# Editing a nanobody against an HTH araC/xylS-type domain-containing protein

The target is an HTH araC/xylS-type domain-containing protein from Bacteroidota.

Target sequence: MTNVIEETILPTILVSDIDNAKREGIYRMSDVQLMQKVYDYILDNLDKPLPTLKELSRIFGTNEYKLKYGFKYLFKTSIYQFYNIKRLKKAHLLIQQTTIQLKEIALMFGFTTYPNFSKAFKKLFGYSPNDIKRKL

Starting nanobody, numbered sequentially along the chain: EVQLVESGGGLVQAGGSLRLSCAASGFTIRKYIMYWYRQAPGKEREWVAAIINKRQPAYADSVKGRFTISRDNSKNTVYLQMNSLKPEDTAVYYCNVAPIFDDEPAKTYWGQGTQVTVSS

Folding the sequences together gives this model.
């Protein structure tokens, strides 16, 4: 069960992944647990601009190196890519499943202008938000 | 196995209130968009409300200001508080989640529904 819905809860990092993380600059279990907290923080705050690496390091009491390389090592993507992909995928679901106006969806996920939302959306999915047939 | 069980429906006078519940099992609701839909006899199913993030709700125009969606992650349950009910709100109400995105076989999960009847 947890493996299918793992994007919203990340309960498992294999022991072998922990050992490899130590070699890649993550030195303890506390660093692994820290990256899991960063993961959850991003998912809980997709409606807000992503803080800079400097700001995130201050929030989580760590340095930018551990954040950048630790997160990418454990989750196989950068913090920015993770944030951007997840918010656009959630926006896509809302377009398909609701009658919320496209401009409102853009604002829900922290895009200040609709053109920026549409551009980012098209870059990820290959089509614009308007190209989705909406179910009622 | 994913299951959604709606409850709290019933018969109520116009202007009254009901609170619907959707108990989820087989997944943790925290990270997913949770939806309420309704379907009146002979009509198409329509979206009513969604809760997107820990505190980002959205509503169909027909229910704005009267309905409130919320979630309790500790009980793995979504709620729909329905106030100032109108006869037009009479429908079977369904809870829904779509946890699998386009890169996997699309699979939406629906509950069995709970009947809400609003008499004039």
């Amino acid at each position: 069960m947890t493996n299918v819905i793992e994007e919203t809860i990340l309960p498992t990092i294999l022991v072998s992944d922990i050992d490899n993380a130590k070699r890649e600059g993550i030195y303890r279990m506390s660093d692994v647990q820290l990256m899991q907290k960063v993961y959850d923080y991003i998912l809980d705050n997709l409606d807000k601009p992503l803080p800079t690496l400097k700001e995130l390091s201050r929030i989580f009491g760590t340095n930018e190196y551990k954040l950048k390389y630790g997160f990418k090592y454990l989750f196989k993507t950068s913090i920015y890519q993770f944030y951007n992909i997840k918010r656009l995928k959630k926006a896509h679901l809302l377009i398909q499943q609701t009658t919320i106006q496209l401009k409102e969806i853009a604002l829900m996920f922290g895009f200040t202008t609709y053109p920026n939302f549409s551009k980012a959306f098209k870059k990820l999915f290959g089509y614009s938000p308007n190209d989705i047939k909406r179910k009622l | 196995e994913v299951q959604l069980v709606e409850s709290g429906g019933g018969l109520v006078q116009a202007g009254g209130s009901l609170r619907l519940s959707c108990a989820a099992s087989g997944f943790t609701i925290r990270k997913y968009i949770m939806y309420w839909y309704r379907q009146a006899p002979g009509k198409e199913r329509e979206w009513v409300a969604a809760i997107i993030n820990k505190r980002q709700p959205a509503y169909a125009d027909s229910v704005k200001g009267r309905f409130t969606i919320s979630r309790d992650n500790s009980k793995n349950t979504v709620y729909l508080q329905m106030n100032s009910l109108k006869p037009e709100d009479t429908a079977v109400y369904y809870c829904n989640v779509a946890p699998i995105f386009d890169d996997e076989p699309a699979k939406t999960y629906w509950g069995q529904g709970t009947q809400v009847t609003v008499s004039s």

All structures and binding outcomes here are predictions computed from a model of the interface, and none is measured.

## Trial 1: T28L, K31R, Y35F and A98V

Once the CDR1 edits T28L, K31R and Y35F and the CDR3 edit A98V are in the sequence, predicted affinity is about the same. Binder L28, like the threonine, has no lasting contact. R31 keeps the salt bridge to target D40 but loses the backbone hydrogen bond to target K90.

F35 adds packing against target L94, and V98 settles against target L93. The pose shifts, however, and binder N96 loses its hydrogen bond to target Q97. Gains and losses may cancel. The starting design remains the reference, the best design so far.

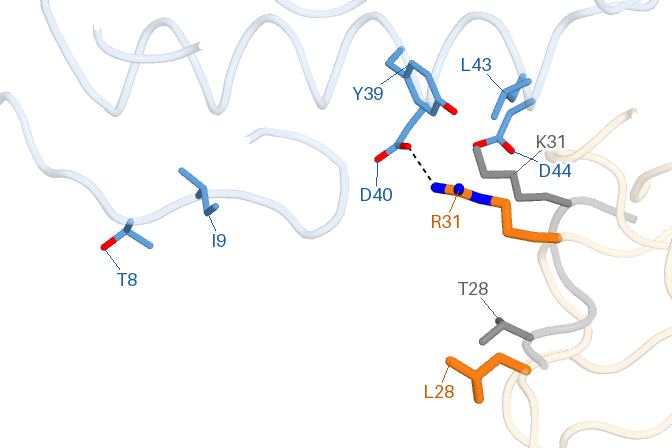
Binder edits K31R and T28L, with old side chains in gray, new ones in orange and target residues, including D40, L43 and D44, in blue. Each close-up shows one of several predicted models, with close polar atoms joined by dashes; some don't hold up in repeat predictions, and the text doesn't count them.

## Trial 2: D103L

The CDR3 edit D103L is modeled next, and it appears to impair binding. The binder's aspartate forms a salt bridge with target K89, whereas leucine finds no steady partner. Losing that charge pair is the likely cost, despite a new hydrogen bond from binder N53 to target D47. The edit is dropped.

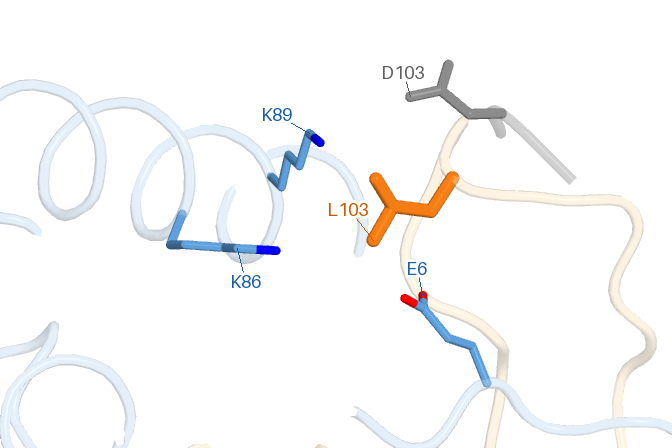
D103L with target E6, K86 and K89, the old binder superimposed on the new pose.

## Trial 3: Y35L

If the binder is given Y35L in CDR1, it is predicted to bind worse. Tyrosine rests against target Q97 and T98, which the shorter leucine only grazes. The pose moves, and binder N96 again loses its bond to Q97. A flat ring probably fills this space better, and Y35 stays.

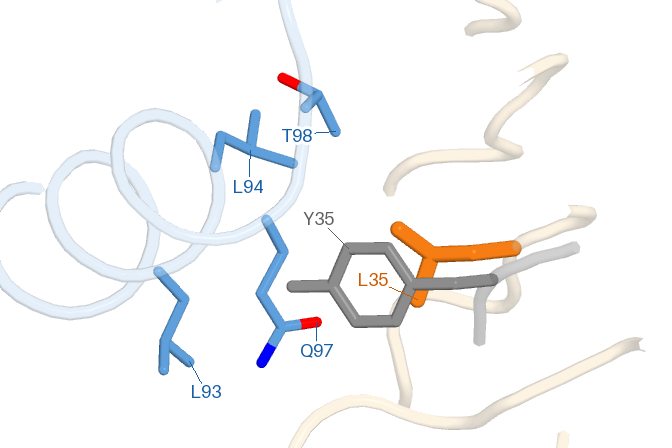
Y35L with target L93, L94, Q97 and T98.

## Trial 4: F27L

With F27L in CDR1, predicted binding goes down sharply. Binder F27 has no steady target contact, and the variant cannot be placed on the target with confidence, so contacts offer no explanation. Phenylalanine here often supports CDR1 from within a nanobody, and leucine may do that poorly. The reference is unchanged.

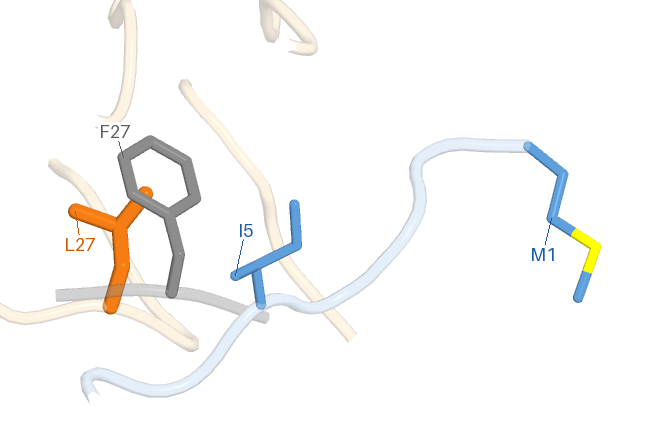
F27L with target M1 and I5.

## Trial 5: Y32E

For the Y32E variant, another CDR1 change, predicted binding improves. Tyrosine brushes target V4 and E6, while glutamate lightly touches target K90. The pose shifts, bringing binder I100 against target K89 and K90 as binder F101 leaves K89.

A negative charge may suit this lysine-rich area, but E32 forms no salt bridge, so the benefit could come from the new seating. This variant becomes the reference.

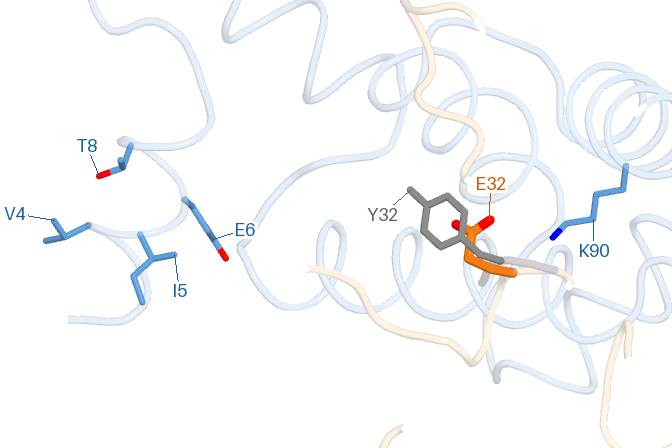
Y32E with target V4, E6 and K90.

## Trial 6: I33F

Once I33F is in CDR1, affinity is expected to be much lower. Isoleucine packs against target K90 and L94. Phenylalanine keeps both and also reaches target F109, so the contacts alone do not explain the loss. The ring may be too bulky for a site that fits a compact, branched side chain. I33 is retained.

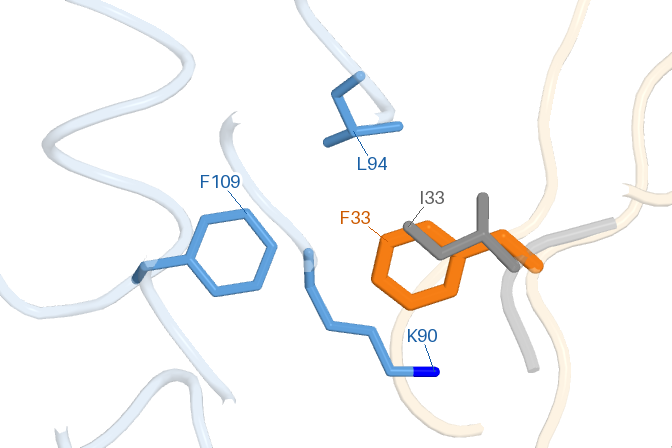
I33F with target K90, L94 and F109.

## Trial 7: K31H, I33E, I100F and A106I

Modeled together, K31H and I33E in CDR1 and I100F and A106I in CDR3 appear to impair binding severely. Binder H31 trades the salt bridge with target D40 for hydrogen bonds to D40 and D44. E33 loses target L94 and puts a charge beside a hydrophobic patch.

Binder F100 gives up the isoleucine's packing on target K89, K90 and L93, and only skims K86. I106, like alanine, makes marginal contact with target L93. The lost packing at 33 and 100 is a plausible cause, though no edit is isolated. None is kept.

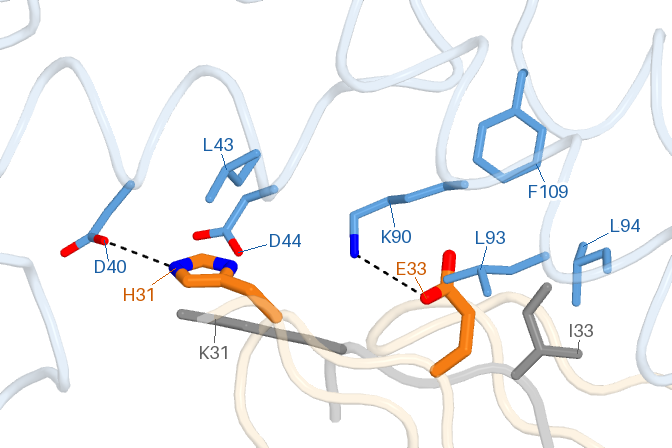
K31H and I33E with target D40, D44, K90 and L94.

## Trial 8: K31Y

If the binder is given K31Y in CDR1, it is expected to bind better. Tyrosine replaces the salt bridge to target D40 with a hydrogen bond, while preserving the packing on target D40 and L43 and the backbone bond to target K90.

Position 31 therefore seems not to need a positive charge. A rigid ring may cover this helical surface better than a flexible lysine. The reference now carries Y31 and E32.

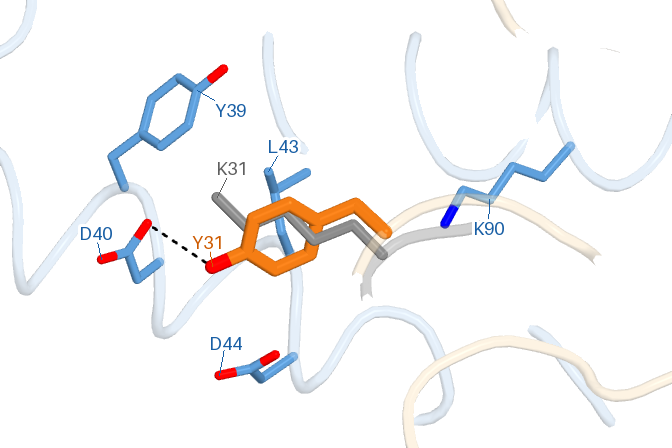
K31Y with target D40, L43, D44 and K90.

## Trial 9: Y31W, I33F, A98V and T108I

With Y31W and I33F in CDR1 and A98V and T108I in CDR3, predicted binding falls steeply. Binder W31 moves its side-chain hydrogen bond from target D40 to D44. V98 extends from target L93 to Q97, which I108, like threonine, hardly touches. Binder E32 gains a salt bridge to target K90.

F33 again reaches target F109, and binder I52 loses its own contact there, which suggests competition for space. I33F is costly alone and is the leading suspect, although the other edits may contribute. The set is discarded.

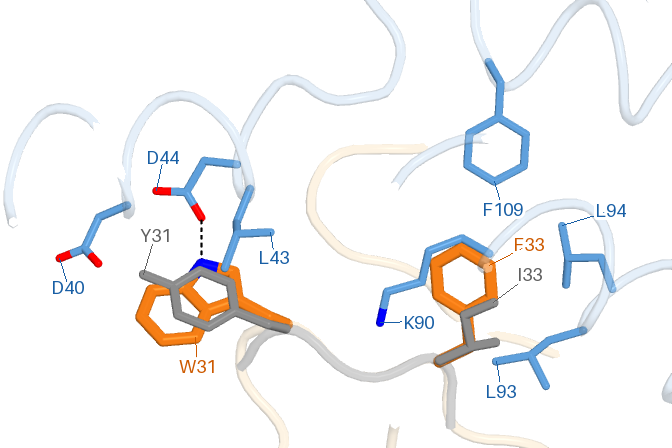
Y31W and I33F with target D40, D44, L94 and F109.

## Trial 10: Y31F, Q56L, A106I and T108N

For the variant with Y31F in CDR1, Q56L in CDR2, and A106I and T108N in CDR3, modeled binding improves. Without the hydroxyl, binder F31 loses the hydrogen bond to target D40, but it packs on D40, L43 and D44 and keeps the backbone bond to K90. L56 retains the glutamine's contact with target M108 and adds target D47.

Two glancing contacts become firm: binder I106 packs on target L93, and binder N108 hydrogen-bonds to target Q97. A hydrophobe beside leucine and an amide beside glutamine are sensible matches, but the credit cannot be divided. All four edits enter the reference.

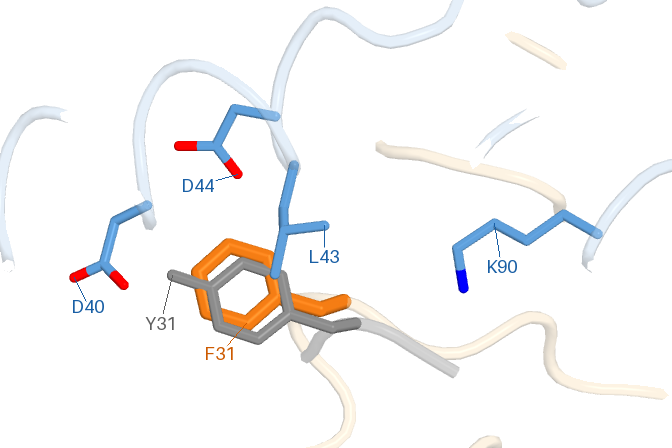
Y31F with target D40, L43, D44 and K90.

## Trial 11: R30N, F31W, E32Y and I52F

Once R30N, F31W and E32Y are in CDR1 and I52F is in CDR2, computed affinity is much lower. Binder N30 loses the salt bridge to target D44. W31 keeps the phenylalanine's contacts, and Y32 stays at the fringe of target K90. F52 leaves target L94 and F109 for L46 and K90.

The pose shifts, and binder A98 and I100 lose packing while binder F101 returns to target K89. Disrupted hydrophobic packing, the lost salt bridge and the reversal of Y32E could all contribute. The reference stands.

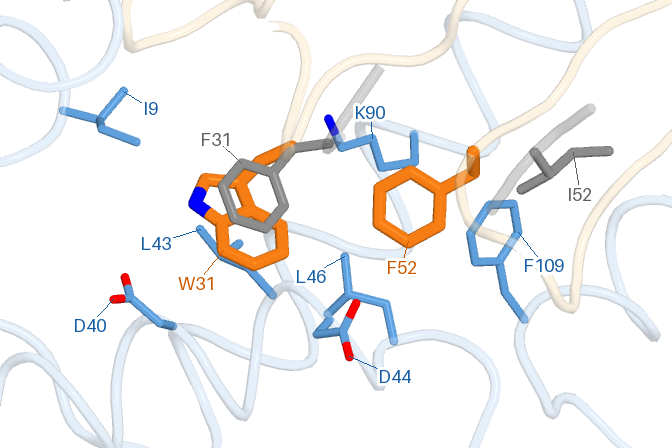
F31W and I52F with target D40, L43, L46, K90 and F109.

## Trial 12: F101E

The modeled edit here is F101E in CDR3, and it appears to leave binding essentially unaffected. Neither side chain holds a steady target contact in this pose, which probably explains the tolerance. Neighboring binder D102 loses its salt bridge to target K86 at no evident cost. The reference keeps F101.

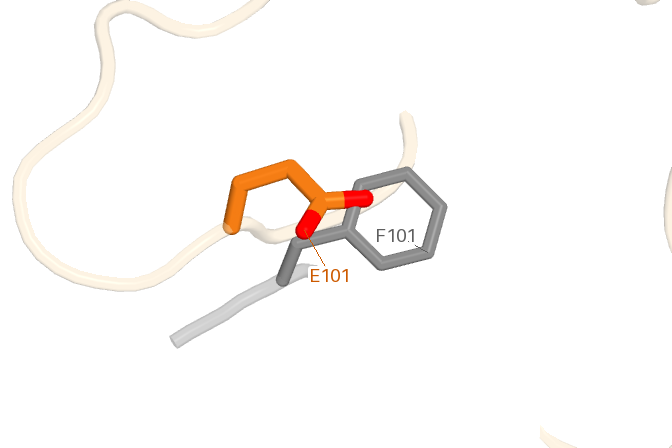
F101E, with no target residue near enough to be drawn.

## Trial 13: R30K, I52L, R55K and D102N

If the binder is given R30K in CDR1, I52L and R55K in CDR2, and D102N in CDR3, it is predicted to bind worse. Binder K30 and N102 lose the salt bridges to target D44 and K86, respectively. L52 keeps target F109 but loses L94.

K55 gives up arginine's bonds to target D44, N45 and D47, yet remains near the like charge of target K48. These conservative edits each shed contacts, and which loss matters is unresolved. They are not carried forward.

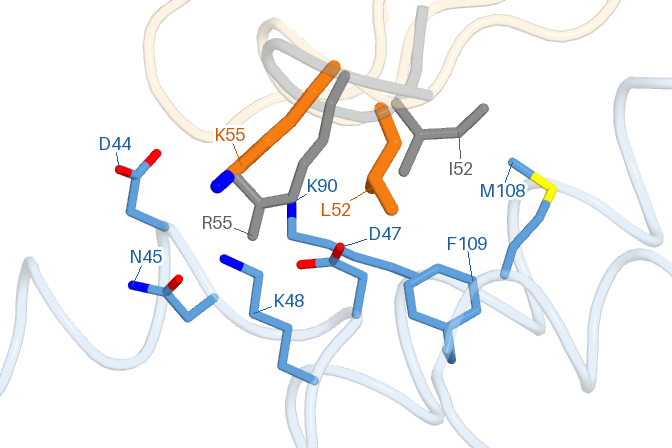
I52L and R55K with target D44, N45, D47, K48 and F109.

## Trial 14: R55Y

With R55Y in CDR2, predicted binding stays about level. Tyrosine makes no lasting contact, so the hydrogen bonds to target N45 and the D44 backbone disappear, along with the salt bridge to D47. Binder A98 also slips off target L93.

Relief from repulsion by target K48 may offset these losses, or the exposed polar bonds may be worth little. R55 remains in the reference.

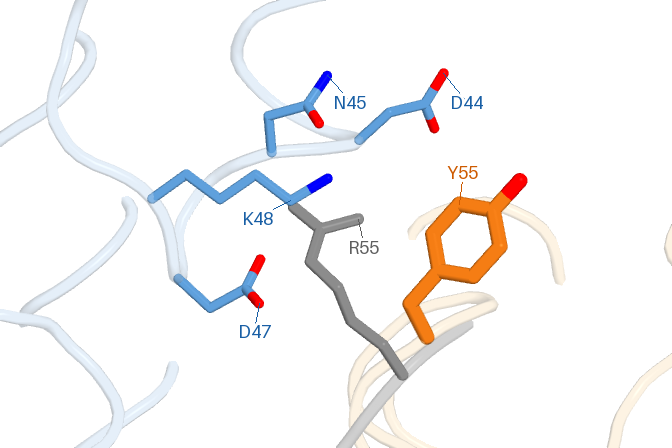
R55Y with target D44, N45, D47 and K48.

## Trial 15: Y35W

For the Y35W variant in CDR1, predicted binding deteriorates greatly. Tryptophan adds target L93 to the tyrosine's contacts with L94, Q97 and T98. However, binder Y37 loses its hydrogen bond to the Q97 backbone, binder W47 leaves target T99, and binder R55 loses its salt bridge.

The larger ring probably pushes neighboring framework residues out of place. With leucine apparently too small, a single aromatic ring looks the best fit. Y35 is kept.

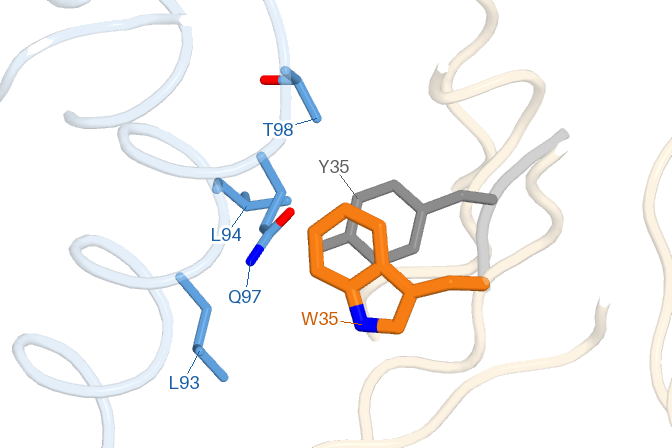
Y35W with target L93, L94, Q97 and T98.

## The final design

The best design is the one from trial 10, carrying K31F, Y32E, Q56L, A106I and T108N relative to the start. It is predicted to bind far better than the starting nanobody, with a confidently modeled interface.

Final sequence: EVQLVESGGGLVQAGGSLRLSCAASGFTIRFEIMYWYRQAPGKEREWVAAIINKRLPAYADSVKGRFTISRDNSKNTVYLQMNSLKPEDTAVYYCNVAPIFDDEPIKNYWGQGTQVTVSS

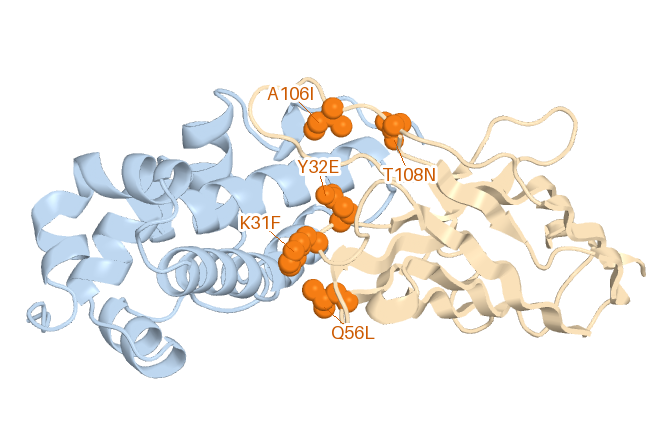
The final complex, with the target in pale blue, the binder in pale orange and the side chains that differ from the start as orange spheres.

## What this target wants from a binder

The predictions favor closely fitted packing on the target helix bearing K89, K90, L93, L94 and Q97, and on nearby F109. The best design supplies isoleucines at binder positions 33, 52, 100 and 106 and tyrosine at 35. Binder Y37, N96 and N108 hydrogen-bond to target Q97, while framework W47 covers the target loop from T98 to I100.

Near target D40, L43 and D44, the models favor tyrosine or phenylalanine at binder position 31, with R30 supplying a salt bridge. Glutamate is preferred to tyrosine at 32, and aspartate to leucine at 103, at least in the starting pose. Binder L56 covers target M108, though its benefit, like those of I106 and N108, is seen only in combination. Positions 55 and 101 tolerate at least some change.

The predictions argue against phenylalanine at binder position 33, leucine or tryptophan at 35, and leucine at 27. Where the fit is already close, a larger side chain can touch more of the target and still lower predicted binding.